The binder covers a patch of peptidyl-prolyl cis-trans isomerase-like 1 (PPIL1) where strands, loops and a short helical stretch meet. Every structure and every statement about binding here comes from computation, not measurement.

Target sequence: MATDVAFDTSMGSFTVELYNSHAPKTCKNFATLAQRGYYNNVIFHRIIPNFMVQTGDPTGTGRGGSSIYGEKFEDEIRADLKHTGAGILSMANSGPNTNGSQFFVTLAPTPWLDGKHTIFGRVKSGMRVIQRMGLVKTNGEDRPVDEVKIIRARVVEEGEE

Starting binder sequence: FTIEELIEIAKLLIEKIKDEYKKGMLKYHKQVLENALKGDFEEEELETAIKVMEYNYDKYLNQ

On the target, R46, I48 and F51 lie in strands and P111, W112 and L113 are helical, while loops supply P49, N50, H117, T138, N139, G140 and D142. The binder faces this surface mainly with helices 2 and 3. Each design makes one change to the baseline, the best binder so far, which is initially the starting sequence.

What does K59->E, in the binder's helix 3, do to binding?

Prediction: Affinity is much lower. The lysine forms a salt bridge with the target's D142 and hydrogen bonds to T138 and the N139 backbone. Glutamate only grazes N139, and the binder's Y60 loses its hydrogen bond to the target's G140 backbone. An acid probably suits this loop poorly because it cannot donate those bonds or pair with D142.

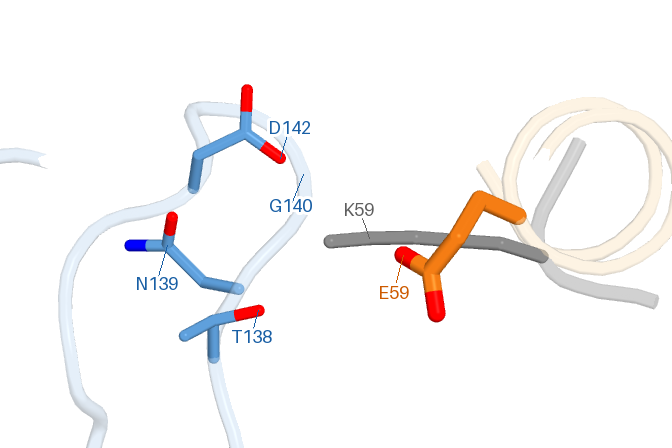
K59->E beside T138, N139, G140 and D142, with the old side chain gray, the new one orange and target residues blue. In every panel, a dashed line is a polar contact in that particular model; the text follows the consensus of the predictions, so the two can differ.

How does the binder fare with K22->E in helix 2?

Prediction: It is a far poorer predicted binder. K22 rests against the target's I48 and D142 and forms a salt bridge with the latter. Glutamate puts like charges together instead, and the binder's K59 loses its hydrogen bonds to T138 and N139, so the disturbance seems to spread.

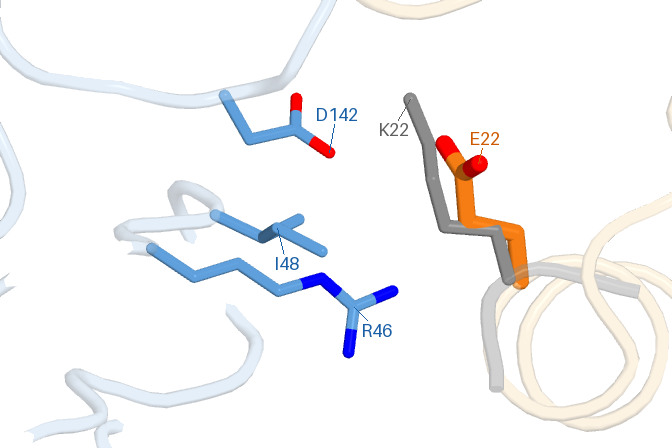
K22->E with the target's R46, I48 and D142.

What follows from V52->N in helix 3?

Prediction: Binding is expected to be greatly impaired. Valine just brushes the target's N50, and asparagine makes no lasting contact. The binder's M25 also loses touch with the target's I48, hinting that the nonpolar valine helps position the helices.

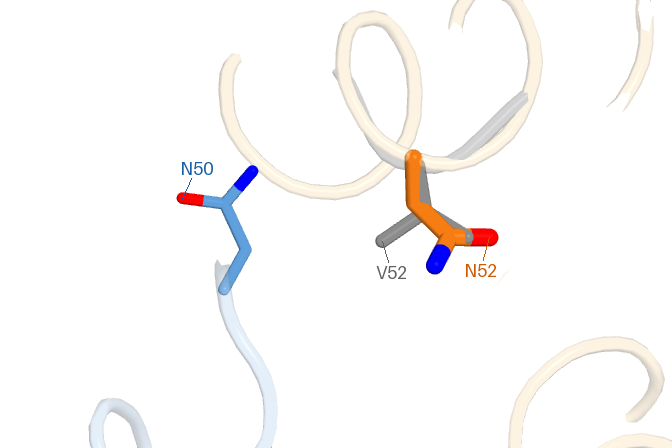
V52->N near the target's N50.

What happens with K22->A?

Prediction: Affinity falls sharply. Alanine holds neither I48 nor D142 on the target. Since it brings no repelling charge, losing lysine's reach and salt bridge appears costly in itself.

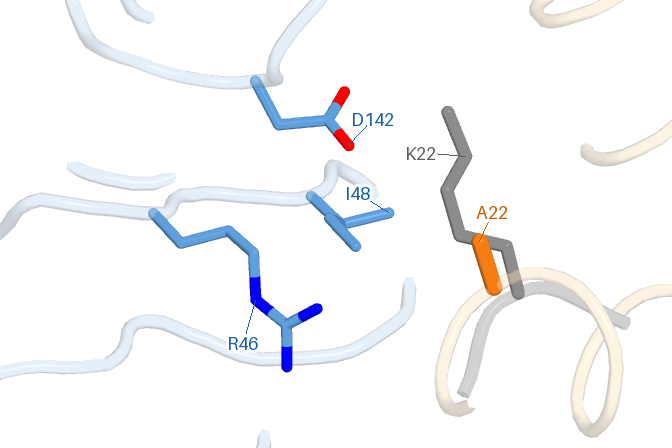
K22->A with the target's R46, I48 and D142.

How does K59->F compare with the baseline?

Prediction: This is a much poorer predicted binder. The ring lies against the target's N139 and G140, but lysine's hydrogen bonds and salt bridge are gone. Surface contact evidently does not replace them.

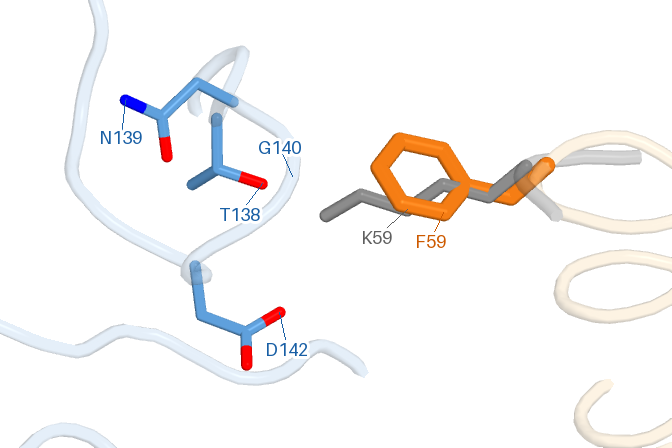
K59->F beside the target's T138, N139, G140 and D142.

What is the effect of V52->Q?

Prediction: It strongly impairs modelled binding. Glutamine trades valine's faint contact with the target's N50 for a hydrogen bond to the P49 backbone, so the contacts do not explain the loss. Both polar replacements may disturb how the binder's helices fit together.

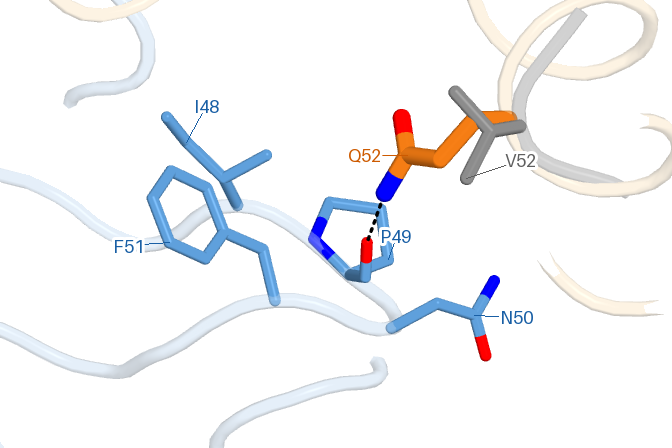
V52->Q among the target's I48, P49, N50 and F51.

Where does L26->F, in helix 2, leave the design?

Prediction: It is a better predicted binder and becomes the baseline. Neither side chain keeps contact with the target. Elsewhere, the backbone of the binder's Y21 gains a hydrogen bond to the target's W112, while the binder's H29 leaves that tryptophan. The benefit is probably indirect, perhaps a shift in how helix 2 sits.

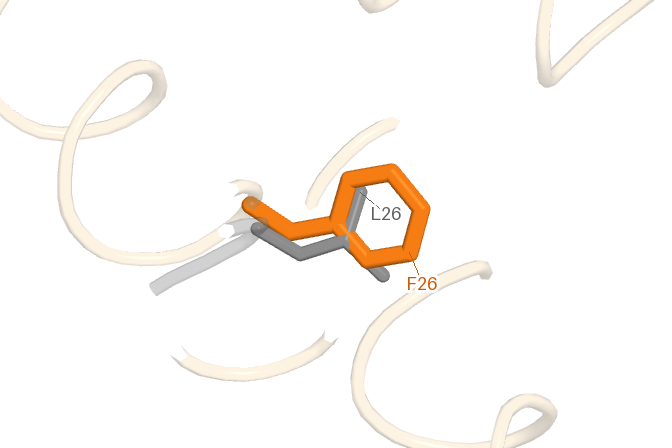
L26->F, with no target residue close enough to be drawn.

With F26 in place, what does Y21->W do in helix 2?

Prediction: Affinity is about the same, so tyrosine stays. Both rings touch the target's R46, F51 and H117. Tryptophan also reaches M52, F104 and L113, but gives up hydrogen bonds to the N93 backbone and W112. The gains and losses may cancel.

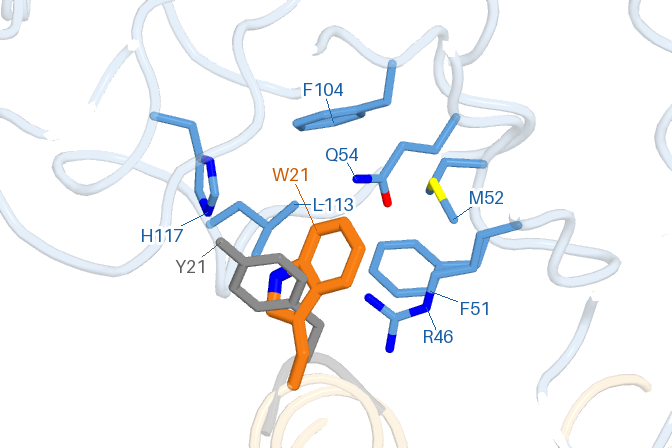
Y21->W amid the target's R46, F51, M52, F104, L113 and H117.

How does binding respond to K59->I?

Prediction: It is expected to weaken greatly. Isoleucine, branched and nonpolar, keeps none of lysine's links to the target's T138, N139 and D142. The binder's Y60 also loses a hydrogen bond it makes to D142 in this baseline.

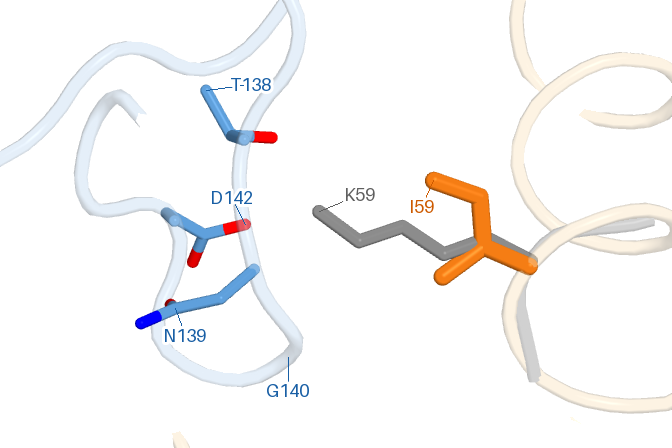
K59->I beside the target's T138, N139, G140 and D142.

What comes of Y21->D?

Prediction: The change is predicted to improve binding and joins F26 in the baseline. Aspartate gives up tyrosine's contacts with the target's H117 and N93 but forms a salt bridge with R46, while keeping the F51 contact and the hydrogen bond from its own backbone to W112. Given the tryptophan result, matching R46's charge seems more useful than adding bulk.

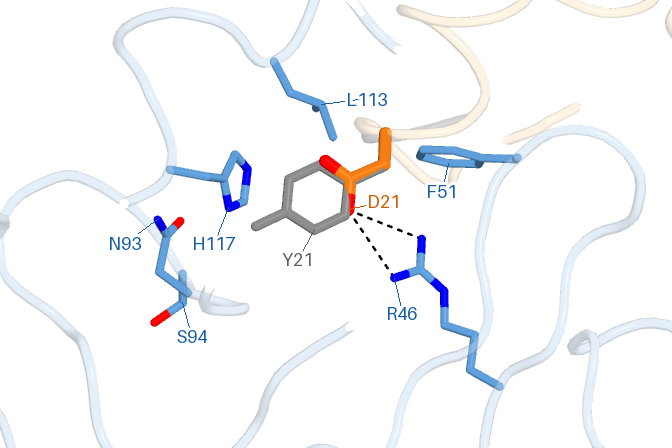
Y21->D with the target's R46, F51, N93 and H117.

What does G24->E, in helix 2, do to this baseline?

Prediction: Affinity is essentially unchanged, and glycine is kept. Either residue only skims the target's W112. The binder's H29 regains contact with W112 as D21 loses its backbone hydrogen bond there, possibly an even trade.

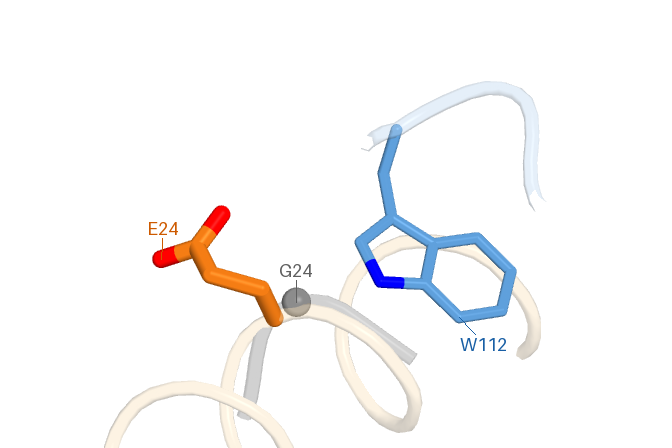
G24->E near the target's W112.

How does the design with K22->N compare?

Prediction: It is a far poorer predicted binder. Asparagine hydrogen bonds to the target's D142 but lacks the salt bridge and the I48 contact, and the binder's D21 loses its bond to W112. A short, neutral donor appears to be no substitute for lysine.

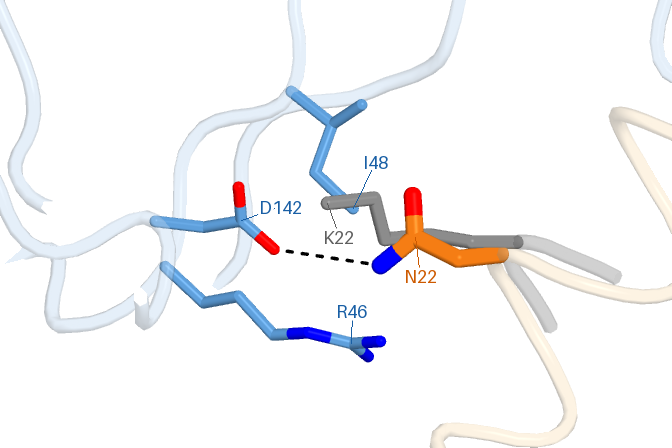
K22->N with the target's R46, I48 and D142.

What results from K59->N?

Prediction: Affinity drops steeply. Asparagine, probably too short, keeps none of lysine's bonds to the target loop. The binder's Y60 also comes away from the target's G140, and the binder's K22 fits less closely against D142.

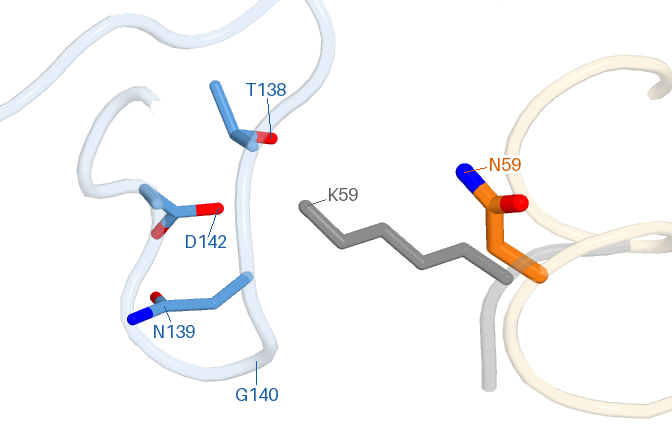
K59->N beside the target's T138, N139, G140 and D142.

And what of K59->H?

Prediction: Modelled binding is severely impaired. Histidine makes only glancing contact with the target's T138, and the binder's Y60 again lets go of G140. Shorter and usually uncharged, it presumably cannot reproduce lysine's bonds to T138, N139 and D142.

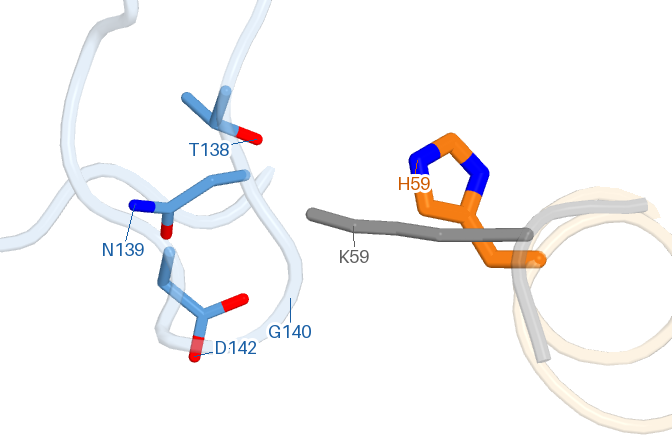
K59->H beside the target's T138, N139, G140 and D142.

Which way does K22->T move binding?

Prediction: Affinity is far lower. Threonine hydrogen bonds to the target's R46 instead of engaging I48 and D142, and the binder's D21 loses its salt bridge to R46. Like the other replacements here, it lacks the length and positive charge that seem to matter.

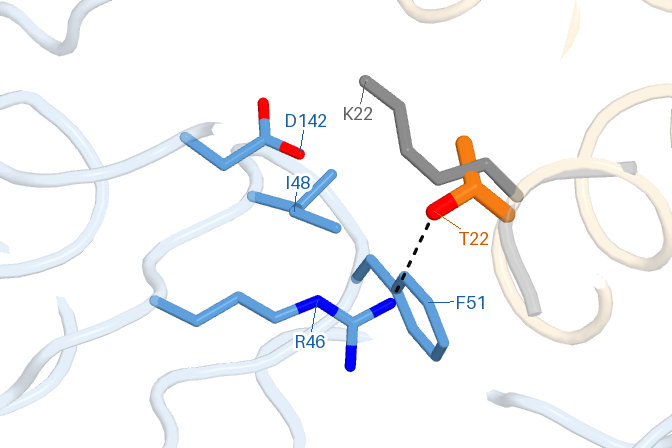
K22->T with the target's R46, I48, F51 and D142.

What is the outcome of Y28->F in helix 2?

Prediction: Binding is expected to be comparable, and tyrosine remains. Both rings lie against the target's P111 and W112, suggesting that the hydroxyl adds little.

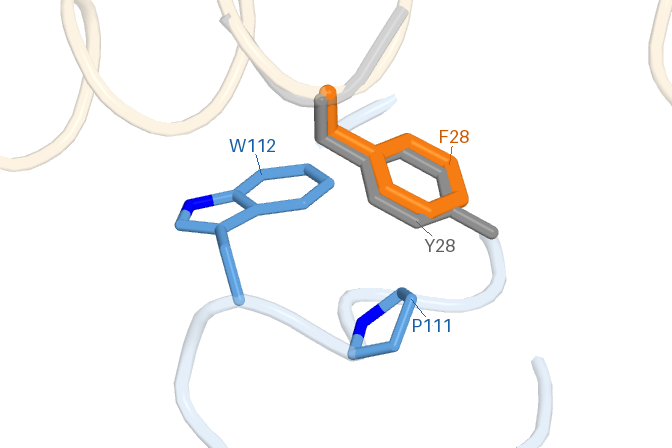
Y28->F with the target's P111 and W112.

How does Y60->L, in helix 3, affect the design?

Prediction: It gives a poorer predicted binder. Tyrosine rests on the target's G140 and hydrogen bonds to its backbone and to D142, whereas leucine holds no contact. The binder's K22 and M25 also loosen against D142 and I48, respectively. Ring and hydroxyl go together here, so their contributions cannot be separated.

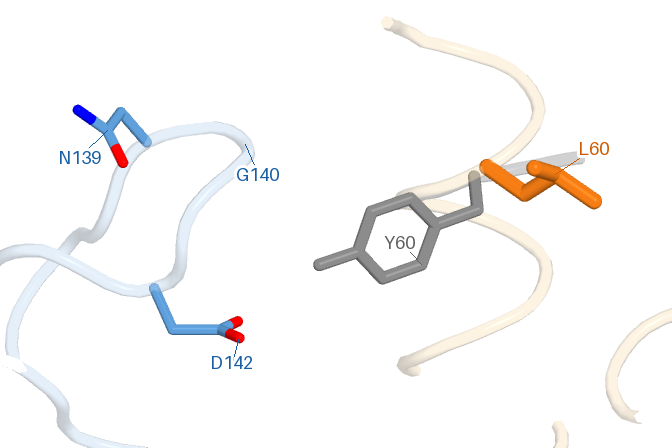
Y60->L beside the target's N139, G140 and D142.

What happens with K51->E in the binder's helix 3?

Prediction: Affinity stays much as it was, and lysine is retained. Both side chains merely brush the target's N50. With no salt bridge to the target at stake, reversing the charge seems to matter little.

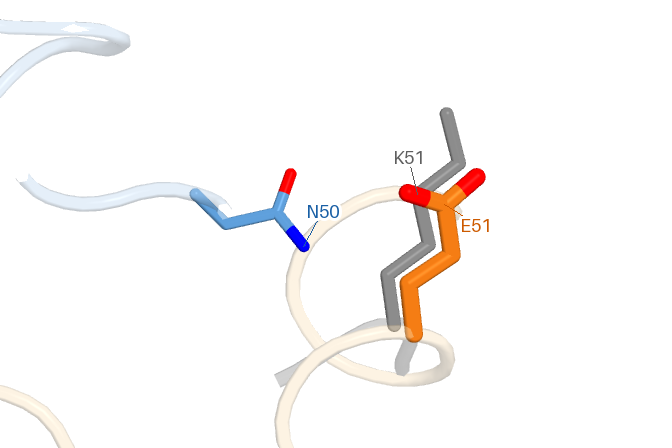
K51->E near the target's N50.

What does Y55->F do in helix 3?

Prediction: It is a similar predicted binder, so the baseline stands. Phenylalanine sits against the target's P49 as tyrosine does, implying that the ring supplies the contact.

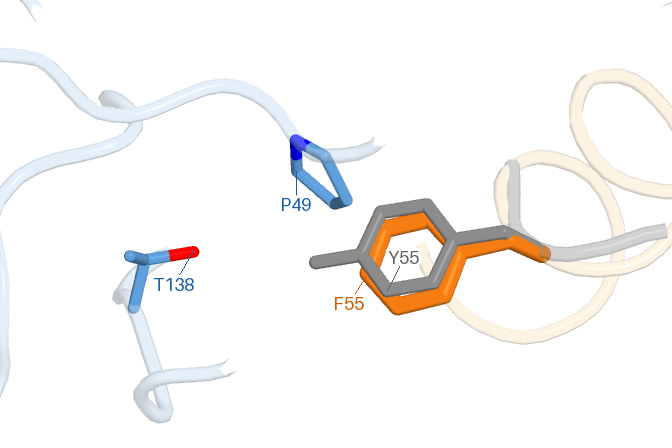
Y55->F with the target's P49 and T138.

The best design overall carries L26->F and Y21->D. It is a far better predicted binder than the starting design, and its interface is modelled with confidence.

Final binder sequence: FTIEELIEIAKLLIEKIKDEDKKGMFKYHKQVLENALKGDFEEEELETAIKVMEYNYDKYLNQ

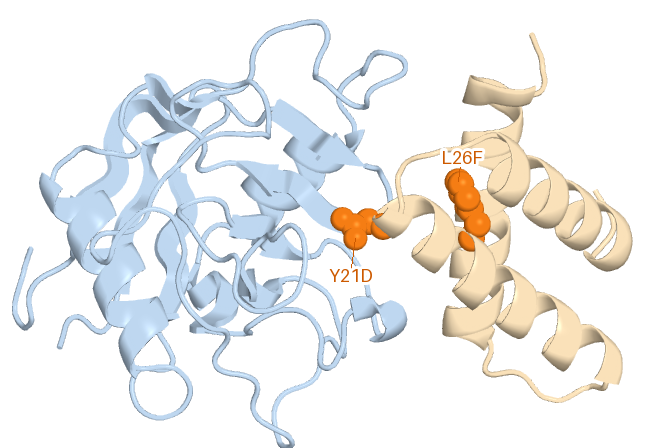
The final complex, with the target pale blue, the binder pale orange and the side chains that differ from the start as orange spheres.

For this target, the predictions favor lysines at binder positions 22 and 59, both paired with the target's D142. K22 also covers I48, and K59 bonds to T138 and N139. The binder's Y60 adds a ring and hydrogen bonds at the same loop. Opposite the target's R46, aspartate is favored over an aromatic residue at binder position 21, joining the salt bridge made by the binder's D19.

Nonpolar contacts complete the modelled interface. The binder's M25, which is never varied, spans the target's I48, F51 and W112. Tyrosine or phenylalanine serves at binder position 28, against P111 and W112, and at 55, against P49. Phenylalanine is favored over leucine at binder position 26 despite making no lasting target contact, and positions 24 and 51 tolerate glutamate without gain. The predictions argue against acidic or neutral replacements for K22 and K59, leucine in place of Y60, and polar amides in place of V52.